# A nanobody on the helix and strands of a histidine kinase

The surface this nanobody covers belongs to a signal-transducing histidine kinase, possibly represented here by a single domain. It comprises one face of a helix, the strands beside it and a short loop, with charged side chains bordering nonpolar ones.

Target sequence: MEDKYFYRKIIDEIPLPVYVFQDGDLMFFNQAFVEYSRYNRDELKGVNFLDLIHPAYRDTLVAQTRLALSGQHKNLPPEPEIQVLRKNGEARWVRISPRIIEYNGQPAVLGVVADVTEYKHS

Starting nanobody: QVQLVESGGGLVQAGGSLRLSCAASRSSFGIVLMGWYRQAPGKQRELVADILRNGNTNYADSVKGRFTIARDNAKNTAYLQMNSLKPEDTAVYYCNAAHIRSPFRGLWGQGTQVTVSS

Computed backbone of the complex, before any changes:
Amino acid sequence: MEDKYFYRKIIDEIPLPVYVFQDGDLMFFNQAFVEYSRYNRDELKGVNFLDLIHPAYRDTLVAQTRLALSGQHKNLPPEPEIQVLRKNGEARWVRISPRIIEYNGQPAVLGVVADVTEYKHS
Amino acid sequence: QVQLVESGGGLVQAGGSLRLSCAASRSSFGIVLMGWYRQAPGKQRELVADILRNGNTNYADSVKGRFTIARDNAKNTAYLQMNSLKPEDTAVYYCNAAHIRSPFRGLWGQGTQVTVSS
Repeated sequence: MEDKYFYRKIIDEIPLPVYVFQDGDLMFFNQAFVEYSRYNRDELKGVNFLDLIHPAYRDTLVAQTRLALSGQHKNLPPEPEIQVLRKNGEARWVRISPRIIEYNGQPAVLGVVADVTEYKHS
Repeated sequence: QVQLVESGGGLVQAGGSLRLSCAASRSSFGIVLMGWYRQAPGKQRELVADILRNGNTNYADSVKGRFTIARDNAKNTAYLQMNSLKPEDTAVYYCNAAHIRSPFRGLWGQGTQVTVSS
């Protein structure tokens, strides 16, 4: 028997940011995502997910996601490392683990974020 | 409003060449990716080639070595040079552009027929 409130509680206890986006819209995010981004939940509900990506990485992320969604290149890069922006403008290096899933009958991207800034030499 | 203006299709004999062009009418700063998909009768639309605004390209395996995509960012225009054409290249070719604000639905051209006779 499925307990939707229990699954939400589990996901909100995961210490890594989890998200789902669809056509640029942020459809789902957990509590760790809220805390990591430094936005509040209401701010995130209207956000385009690319605004959270450092401008230098937006184009590549768009191209890779379009290839994955087109079905001609089914493999996403396994764990791309990109820079993201927090609300205060702070740039952080993250490793993302994306997967294509179905959300409301349409393709979407589920991802998990790990901060790897301390492993970079910049 | 941004529109895609396509040109360059037609009828050509096998082994021949065509050049497609696709121009975006307005925004130059928001067009991240330009490219072509094609659809033959009874088949699914497939990616042919695309190009990022930094010049990085991607090609379908079926066209590598025969097709070349290029982009003039100042004119918001992409070009697809199609060499050594084969009858299996016959399709409607659709220009597509991804704007940074709406990256996955994108902008679509009306399509250009390419017919390669044997």

Numbering runs sequentially along each chain rather than following an antibody scheme. The binder's CDR1 and CDR2 loops meet the target helix around Asp59, Val62 and Ala63, while CDR3 reaches from helix residue Arg66 toward strand residue Phe21 and loop residue Asp23.

All structures and changes in binding described here are computer predictions, with nothing measured in the lab. Each step applies one or more swaps to the parent, the best design so far, and is compared with it.

## CDR3 and the target's Asp23 loop

Step 1, F104T in CDR3, is favored by the calculation. The binder's Phe104 lies among target Phe21, Asp23, Val62, Thr65, Arg66 and Leu69. Threonine keeps the Phe21 contact and hydrogen-bonds to the Asp23 backbone, while its own backbone bonds to Arg66. A small side chain able to bond to the loop may suit this site better than a ring. This design becomes the parent.

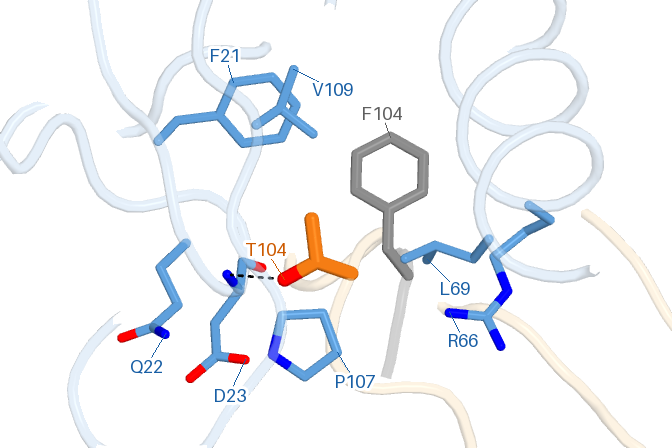
F104T near target Phe21, Asp23 and Arg66, with the old binder overlaid on the new pose, the old side chain gray, the new orange and target residues blue. Throughout, dashed lines are the polar contacts of just the one model drawn; the discussion ignores those that don't recur across predictions.

Step 2 combines A98F, S102D and T104L in CDR3 and is strongly disfavored. No reliable complex emerges. In the parent, binder Ala98 rests against target Arg66, and Ser102 and Thr104 both bond to Asp23. Added bulk, added charge or the lost hydroxyls could be responsible.

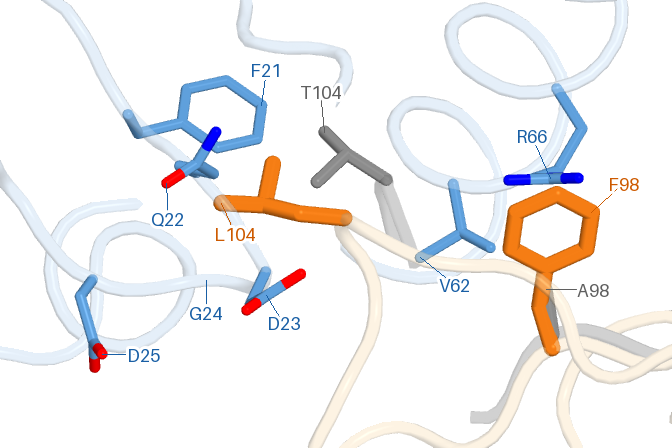
T104L and A98F overlaid on the parent's pose, near target Phe21, Asp23 and Arg66.

In step 3, R53L in CDR2 joins R101K and R105P in CDR3, and the set is predicted to be severely damaging. The binder's placement becomes uncertain. Its three arginines form salt bridges with target Asp59, Asp51 and Asp23, respectively. Only the lysine retains a positive charge, so weaker charge pairing is a plausible cause.

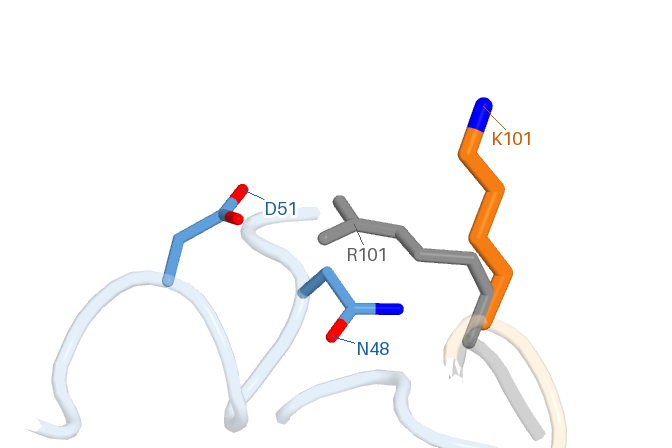
R101K overlaid on the parent's pose, beside target Asn48 and Asp51.

Step 4 brings L33G in CDR1, R53K and N56G in CDR2, and T104F; the calculation disfavors it heavily. In the parent, binder Leu33 touches target Arg66, Arg53 pairs with Asp59, and Asn56 has no lasting contact. The variant also undoes step 1, but without a dependable pose the causes cannot be separated.

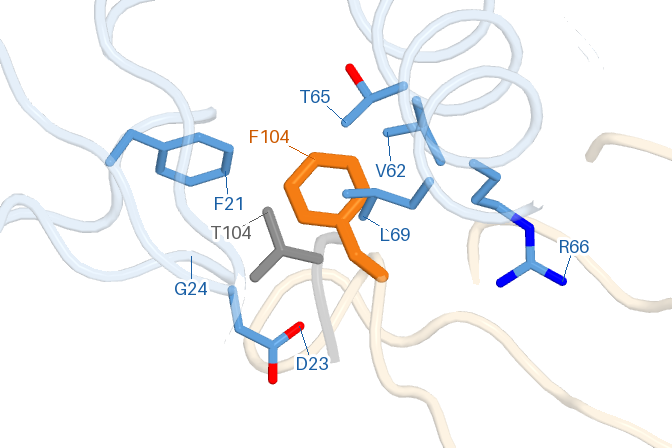
T104F among target Phe21, Val62, Thr65 and Leu69.

Step 5, R101S alone, is disfavored. The binder's Arg101 lies against target Asn48, bonds to it through the backbone and forms a salt bridge with Asp51. Serine only grazes Asp23, Gly24 and Asn48. Short and neutral, it apparently leaves this part of the target poorly engaged in this parent.

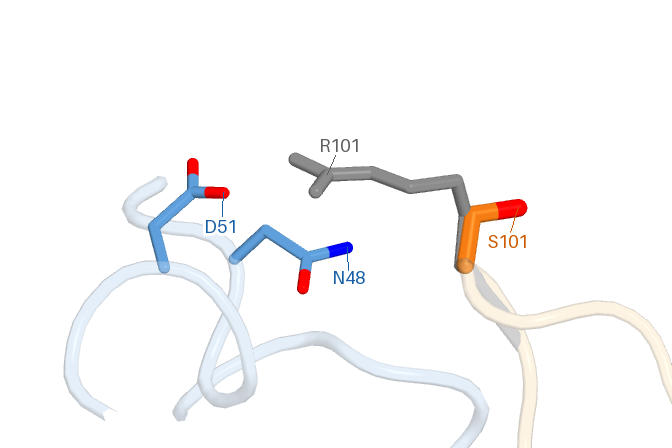
R101S beside target Asn48 and Asp51.

For step 6, L33S, S102A, T104I and R105Q together are predicted to be very damaging. The prediction settles on no clear arrangement. The three CDR3 swaps all alter residues that meet target Asp23, removing two hydroxyls and a positive charge, while serine shortens the side chain that touches Arg66.

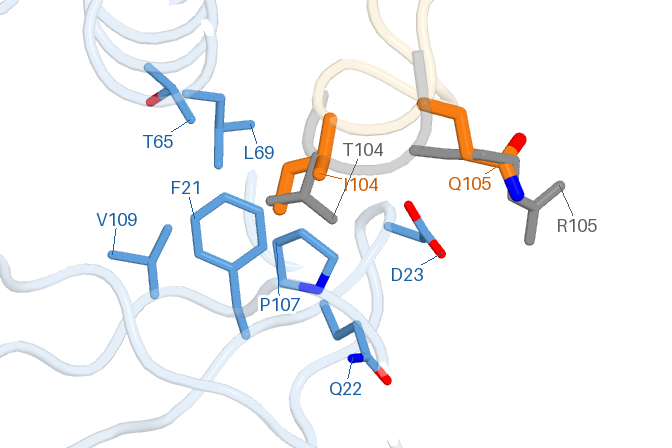
T104I and R105Q near target Phe21, Asp23 and Thr65.

Step 7 makes only S102D, which the calculation disfavors. The binder's Ser102 forms a backbone-to-backbone hydrogen bond with target Asp23. Aspartate stays in contact but loses that bond and brings two negative charges close together, so repulsion is the likely explanation.

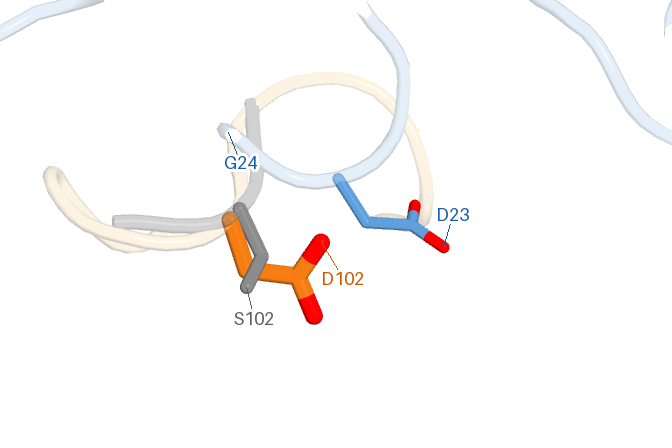
S102D next to target Asp23 and Gly24.

Step 8, with N56G, S102L and T104L, is predicted to be damaging. Binder position 56 stays clear of the target, and Leu102 touches target Asp23 without serine's backbone bond. Leu104 spreads across Gln22, Asp23, Thr65, Leu69, Ala108 and Val109 but cannot make threonine's side-chain bond. The backbone bonds from binder Arg101 to Asn48 and Pro103 to Arg66 also disappear. Broader nonpolar contact does not seem to repay these losses.

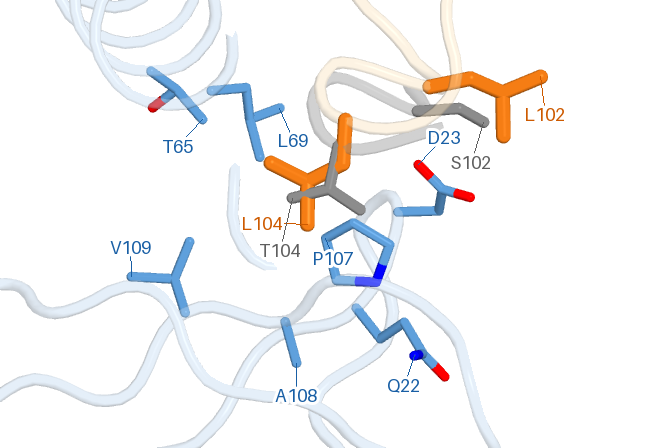
T104L and S102L near target Asp23, Thr65, Leu69 and Val109.

## The helix face and the edge around Asp51

Step 9 spans all three CDRs with L33F, L52V, T104D and G106S, and is predicted to be tolerated, with little net change. Binder Phe33 and Val52 preserve contacts with target Arg66 and Ala63, and Ser106 turns a faint contact with Arg66 into a hydrogen bond. Asp104 bonds to the backbones of Asp23 and Gly24, though its charge sits near that of Asp23. Gains and repulsion may cancel. The parent stays the same.

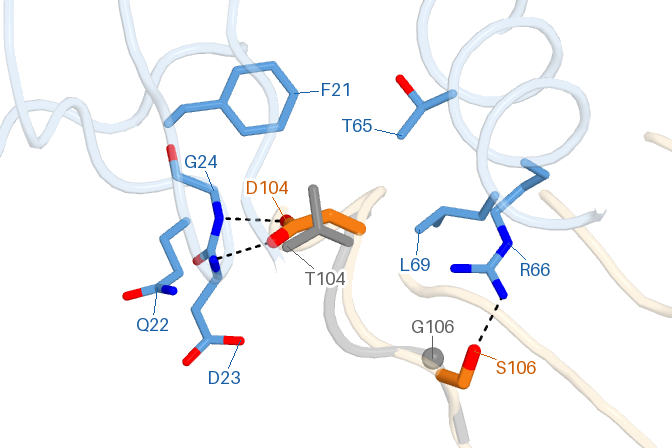
T104D and G106S near target Asp23, Gly24 and Arg66.

In step 10, L33G, R53K, I100S and T104F are strongly disfavored as a group. As in step 4, which shares three swaps, no trustworthy pose results. The additional swap trades the binder's Ile100, which lies against target Leu50 and Arg58, for a small polar residue; its own effect is unknown.

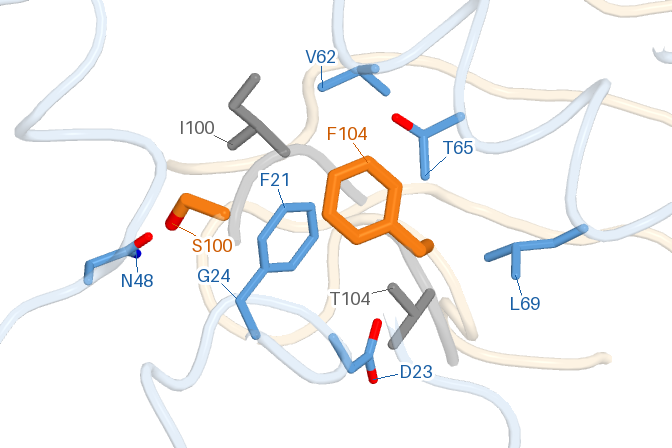
T104F and I100S near target Phe21, Asn48 and Val62.

Step 11 isolates A98F, and the predicted damage is large. The binder's small Ala98 sits against target Arg66, and with phenylalanine there the complex cannot be placed reliably. The ring may lack room among the neighbors it has in this parent.

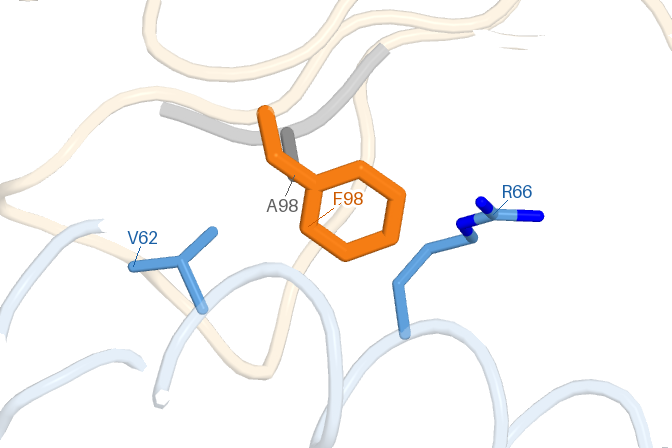
A98F beside target Val62 and Arg66.

Step 12 changes three consecutive CDR3 residues, H99T, I100Y and R101S, and is predicted to be advantageous. Binder position 99 has no persistent contact before or after. Tyr100 keeps isoleucine's contacts with target Leu50 and Arg58 and adds hydrogen bonds to Asn48 and Asp51, the partners that Ser101 largely gives up. Nearby, binder Ser102 and Thr104 bond to Asp23.

Because R101S alone is disfavored, its companions presumably compensate. Tyrosine, offering both a ring and a hydroxyl, is the likelier contributor, though it is not tested alone. All three swaps enter the new parent.

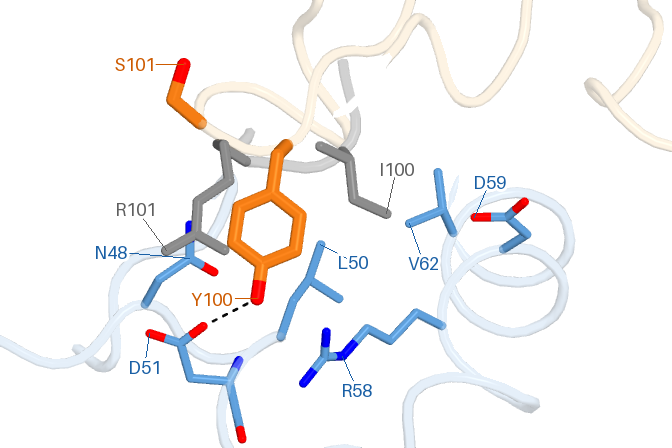
I100Y and R101S near target Asn48, Leu50, Asp51 and Arg58.

## CDR3 between the loop and the helix

Step 13, T104K, is sharply disfavored and yields no credible pose. In this parent, binder Thr104 hydrogen-bonds to target Asp23 and nestles against Thr65 and Leu69. Lysine might seem a natural partner for the aspartate, but it is probably too long for this site, and target Arg66 puts another positive charge nearby.

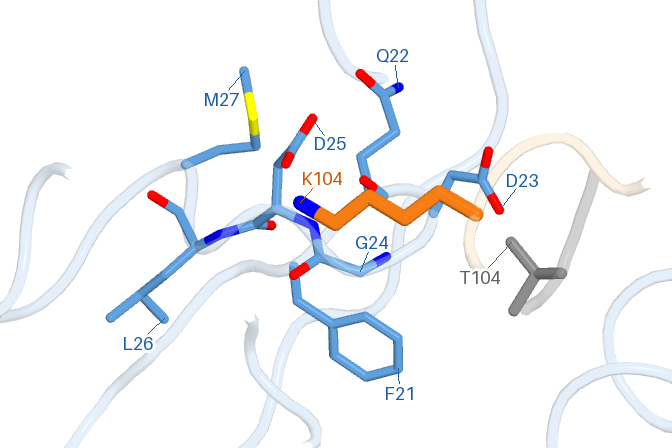
T104K overlaid on the parent's pose, near target Phe21, Asp23 and Asp25.

Step 14 introduces A98R along with the reversions Y100I, S101R and T104F, and is predicted to be highly damaging. Binder Arg98 meets target Arg66, a potentially repulsive pairing. Arg101 regains its salt bridge to Asp51 and Phe104 reaches widely over the strands, but the side-chain hydrogen bonds of Tyr100 and Thr104 are gone. Binder Leu33 and Leu52 also lose contact with Ala63 and Asp59, respectively.

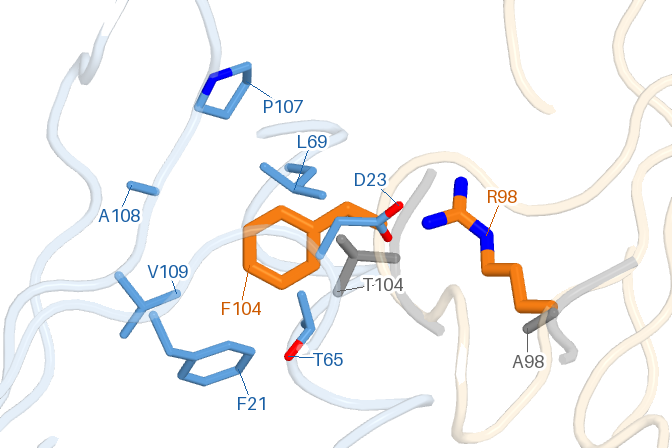
T104F and A98R near target Phe21, Asp23, Leu69 and Val109.

The swaps of step 15 are L52I, P103R, T104K and R105Y, which the calculation strongly disfavors. The binding geometry is left unresolved. Binder Leu52 normally touches target Asp59 and Ala63, Pro103 lies against nonpolar Leu50 and Val62, and Arg105 pairs with Asp23. T104K alone has a similar outcome, so little can be inferred about the others.

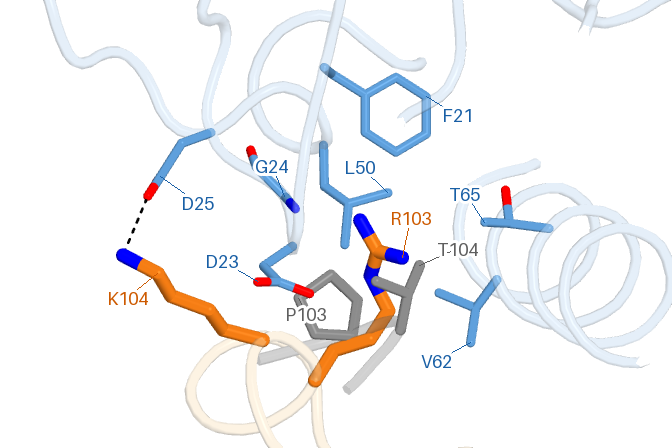
P103R and T104K near target Asp23, Leu50 and Val62.

Step 16 combines N58Y in CDR2 with N96H, Y100T and R105G in CDR3, and is disfavored by a wide margin. Binder Tyr58 improves on asparagine's faint contacts with target Leu67 and Gln72, bonding to the latter. However, His96 loses the hydrogen bond to Arg66, Thr100 hardly reaches Asn48 or Leu50, and Gly105 gives up the Asp23 salt bridge. The CDR3 losses appear to outweigh the peripheral gain.

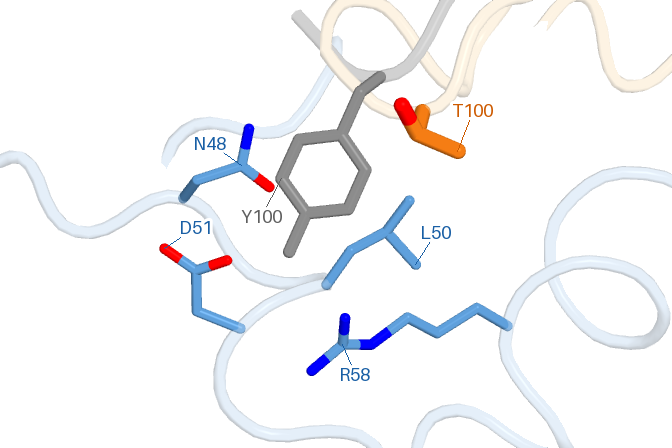
Y100T near target Asn48, Leu50, Asp51 and Arg58.

Step 17 repeats S102D in the current parent, where it is predicted to be severely damaging. The binder's hydrogen bond to target Asp23 again gives way to a meeting of like charges. Binder Tyr100 also shifts from Asn48 and Asp51 toward Asp59 and Val62. Two parents now point to the same electrostatic mismatch.

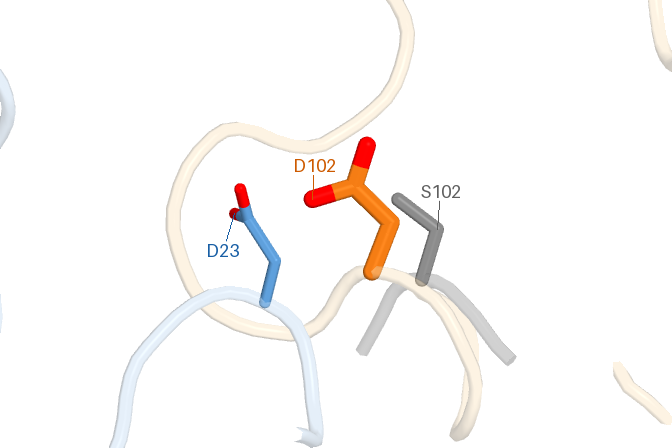
S102D beside target Asp23.

## CDR1, CDR3 and the target's Val62

Step 18 makes L33T, A98F, S102Y and P103I, a combination favored by the calculation. Binder Ile103 keeps proline's contacts with target Asp23, Leu50 and Val62 and adds Phe21 and Thr65. Unlike proline it has a backbone NH, and its backbone now bonds to Asp23 instead of Arg66. Phe98 covers Arg66 and Leu69, while Thr33 and Tyr102 only brush the target. Binder Asp50 gains a salt bridge to Arg66, and Tyr100 bonds to Asp59.

Since A98F alone is damaging in the earlier parent, the smaller residue at 33 or a rearranged CDR3 may be making room for the ring. No single swap can take the credit, and all four pass into the new parent.

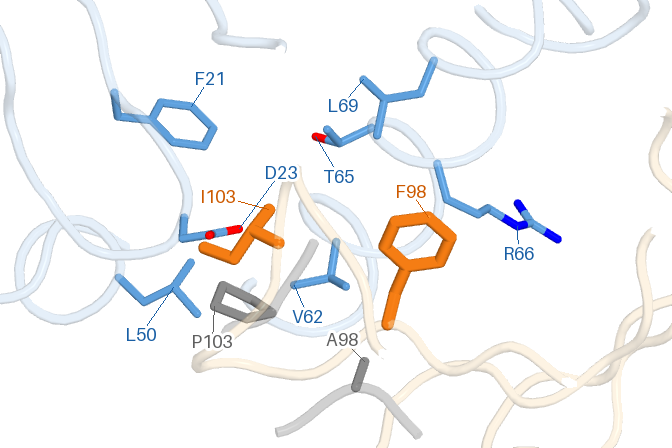
P103I and A98F near target Phe21, Leu50, Val62, Arg66 and Leu69.

Step 19, V32I in CDR1, is predicted to be very damaging. The binder's Val32 fits against target Asp59 and Val62, and with isoleucine no convincing complex is found. One extra methylene group may be too much for a close fit against the helix, although there is no pose to confirm a clash.

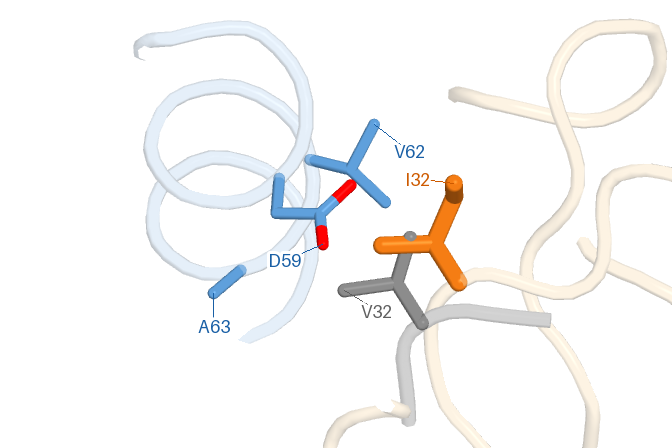
V32I near target Asp59, Val62 and Ala63.

## What this surface wants

The best design comes from step 18 and carries L33T, A98F, H99T, I100Y, R101S, S102Y, P103I and F104T. The calculation favors it greatly over the start and models its interface with confidence.

Final nanobody: QVQLVESGGGLVQAGGSLRLSCAASRSSFGIVTMGWYRQAPGKQRELVADILRNGNTNYADSVKGRFTIARDNAKNTAYLQMNSLKPEDTAVYYCNAFTYSYITRGLWGQGTQVTVSS

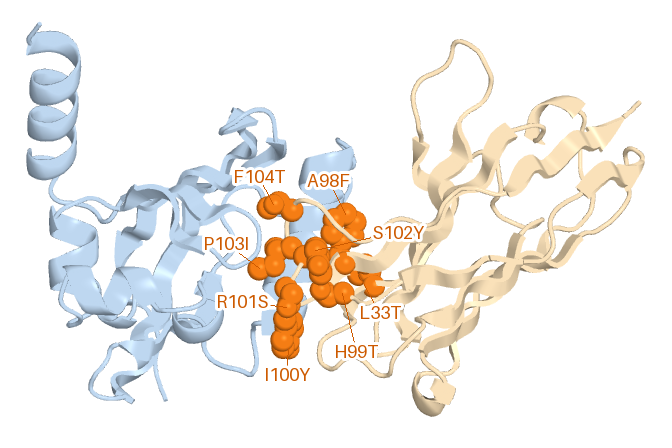
The final complex, with the target pale blue, the binder pale orange and side chains that differ from the start as orange spheres.

The predictions favor nonpolar cover over the helix and neighboring strand. Binder Ile103 lies across target Phe21, Leu50 and Val62, and Tyr100 spans Leu50 to Val62 while bonding to Asp59. Val32 and Leu52 meet the helix at Val62 and Ala63. Phe98 covers Arg66 and Leu69, but is favored only together with other swaps.

Around this patch, the predictions favor complementary polar groups. Target Asp23 receives hydrogen bonds from the binder's backbone at 103 to 105 and from the small, polar Thr104, plus a salt bridge from Arg105. Binder Arg53 pairs with target Asp59, and binder Asp50 with target Arg66.

The clearest things to avoid, according to the predictions, are a negative charge at binder position 102, lysine or a return to phenylalanine at 104, and even modest added bulk at 32. Removing Arg101 or enlarging Ala98 is disfavored in isolation, so such swaps need to be judged together with their neighbors.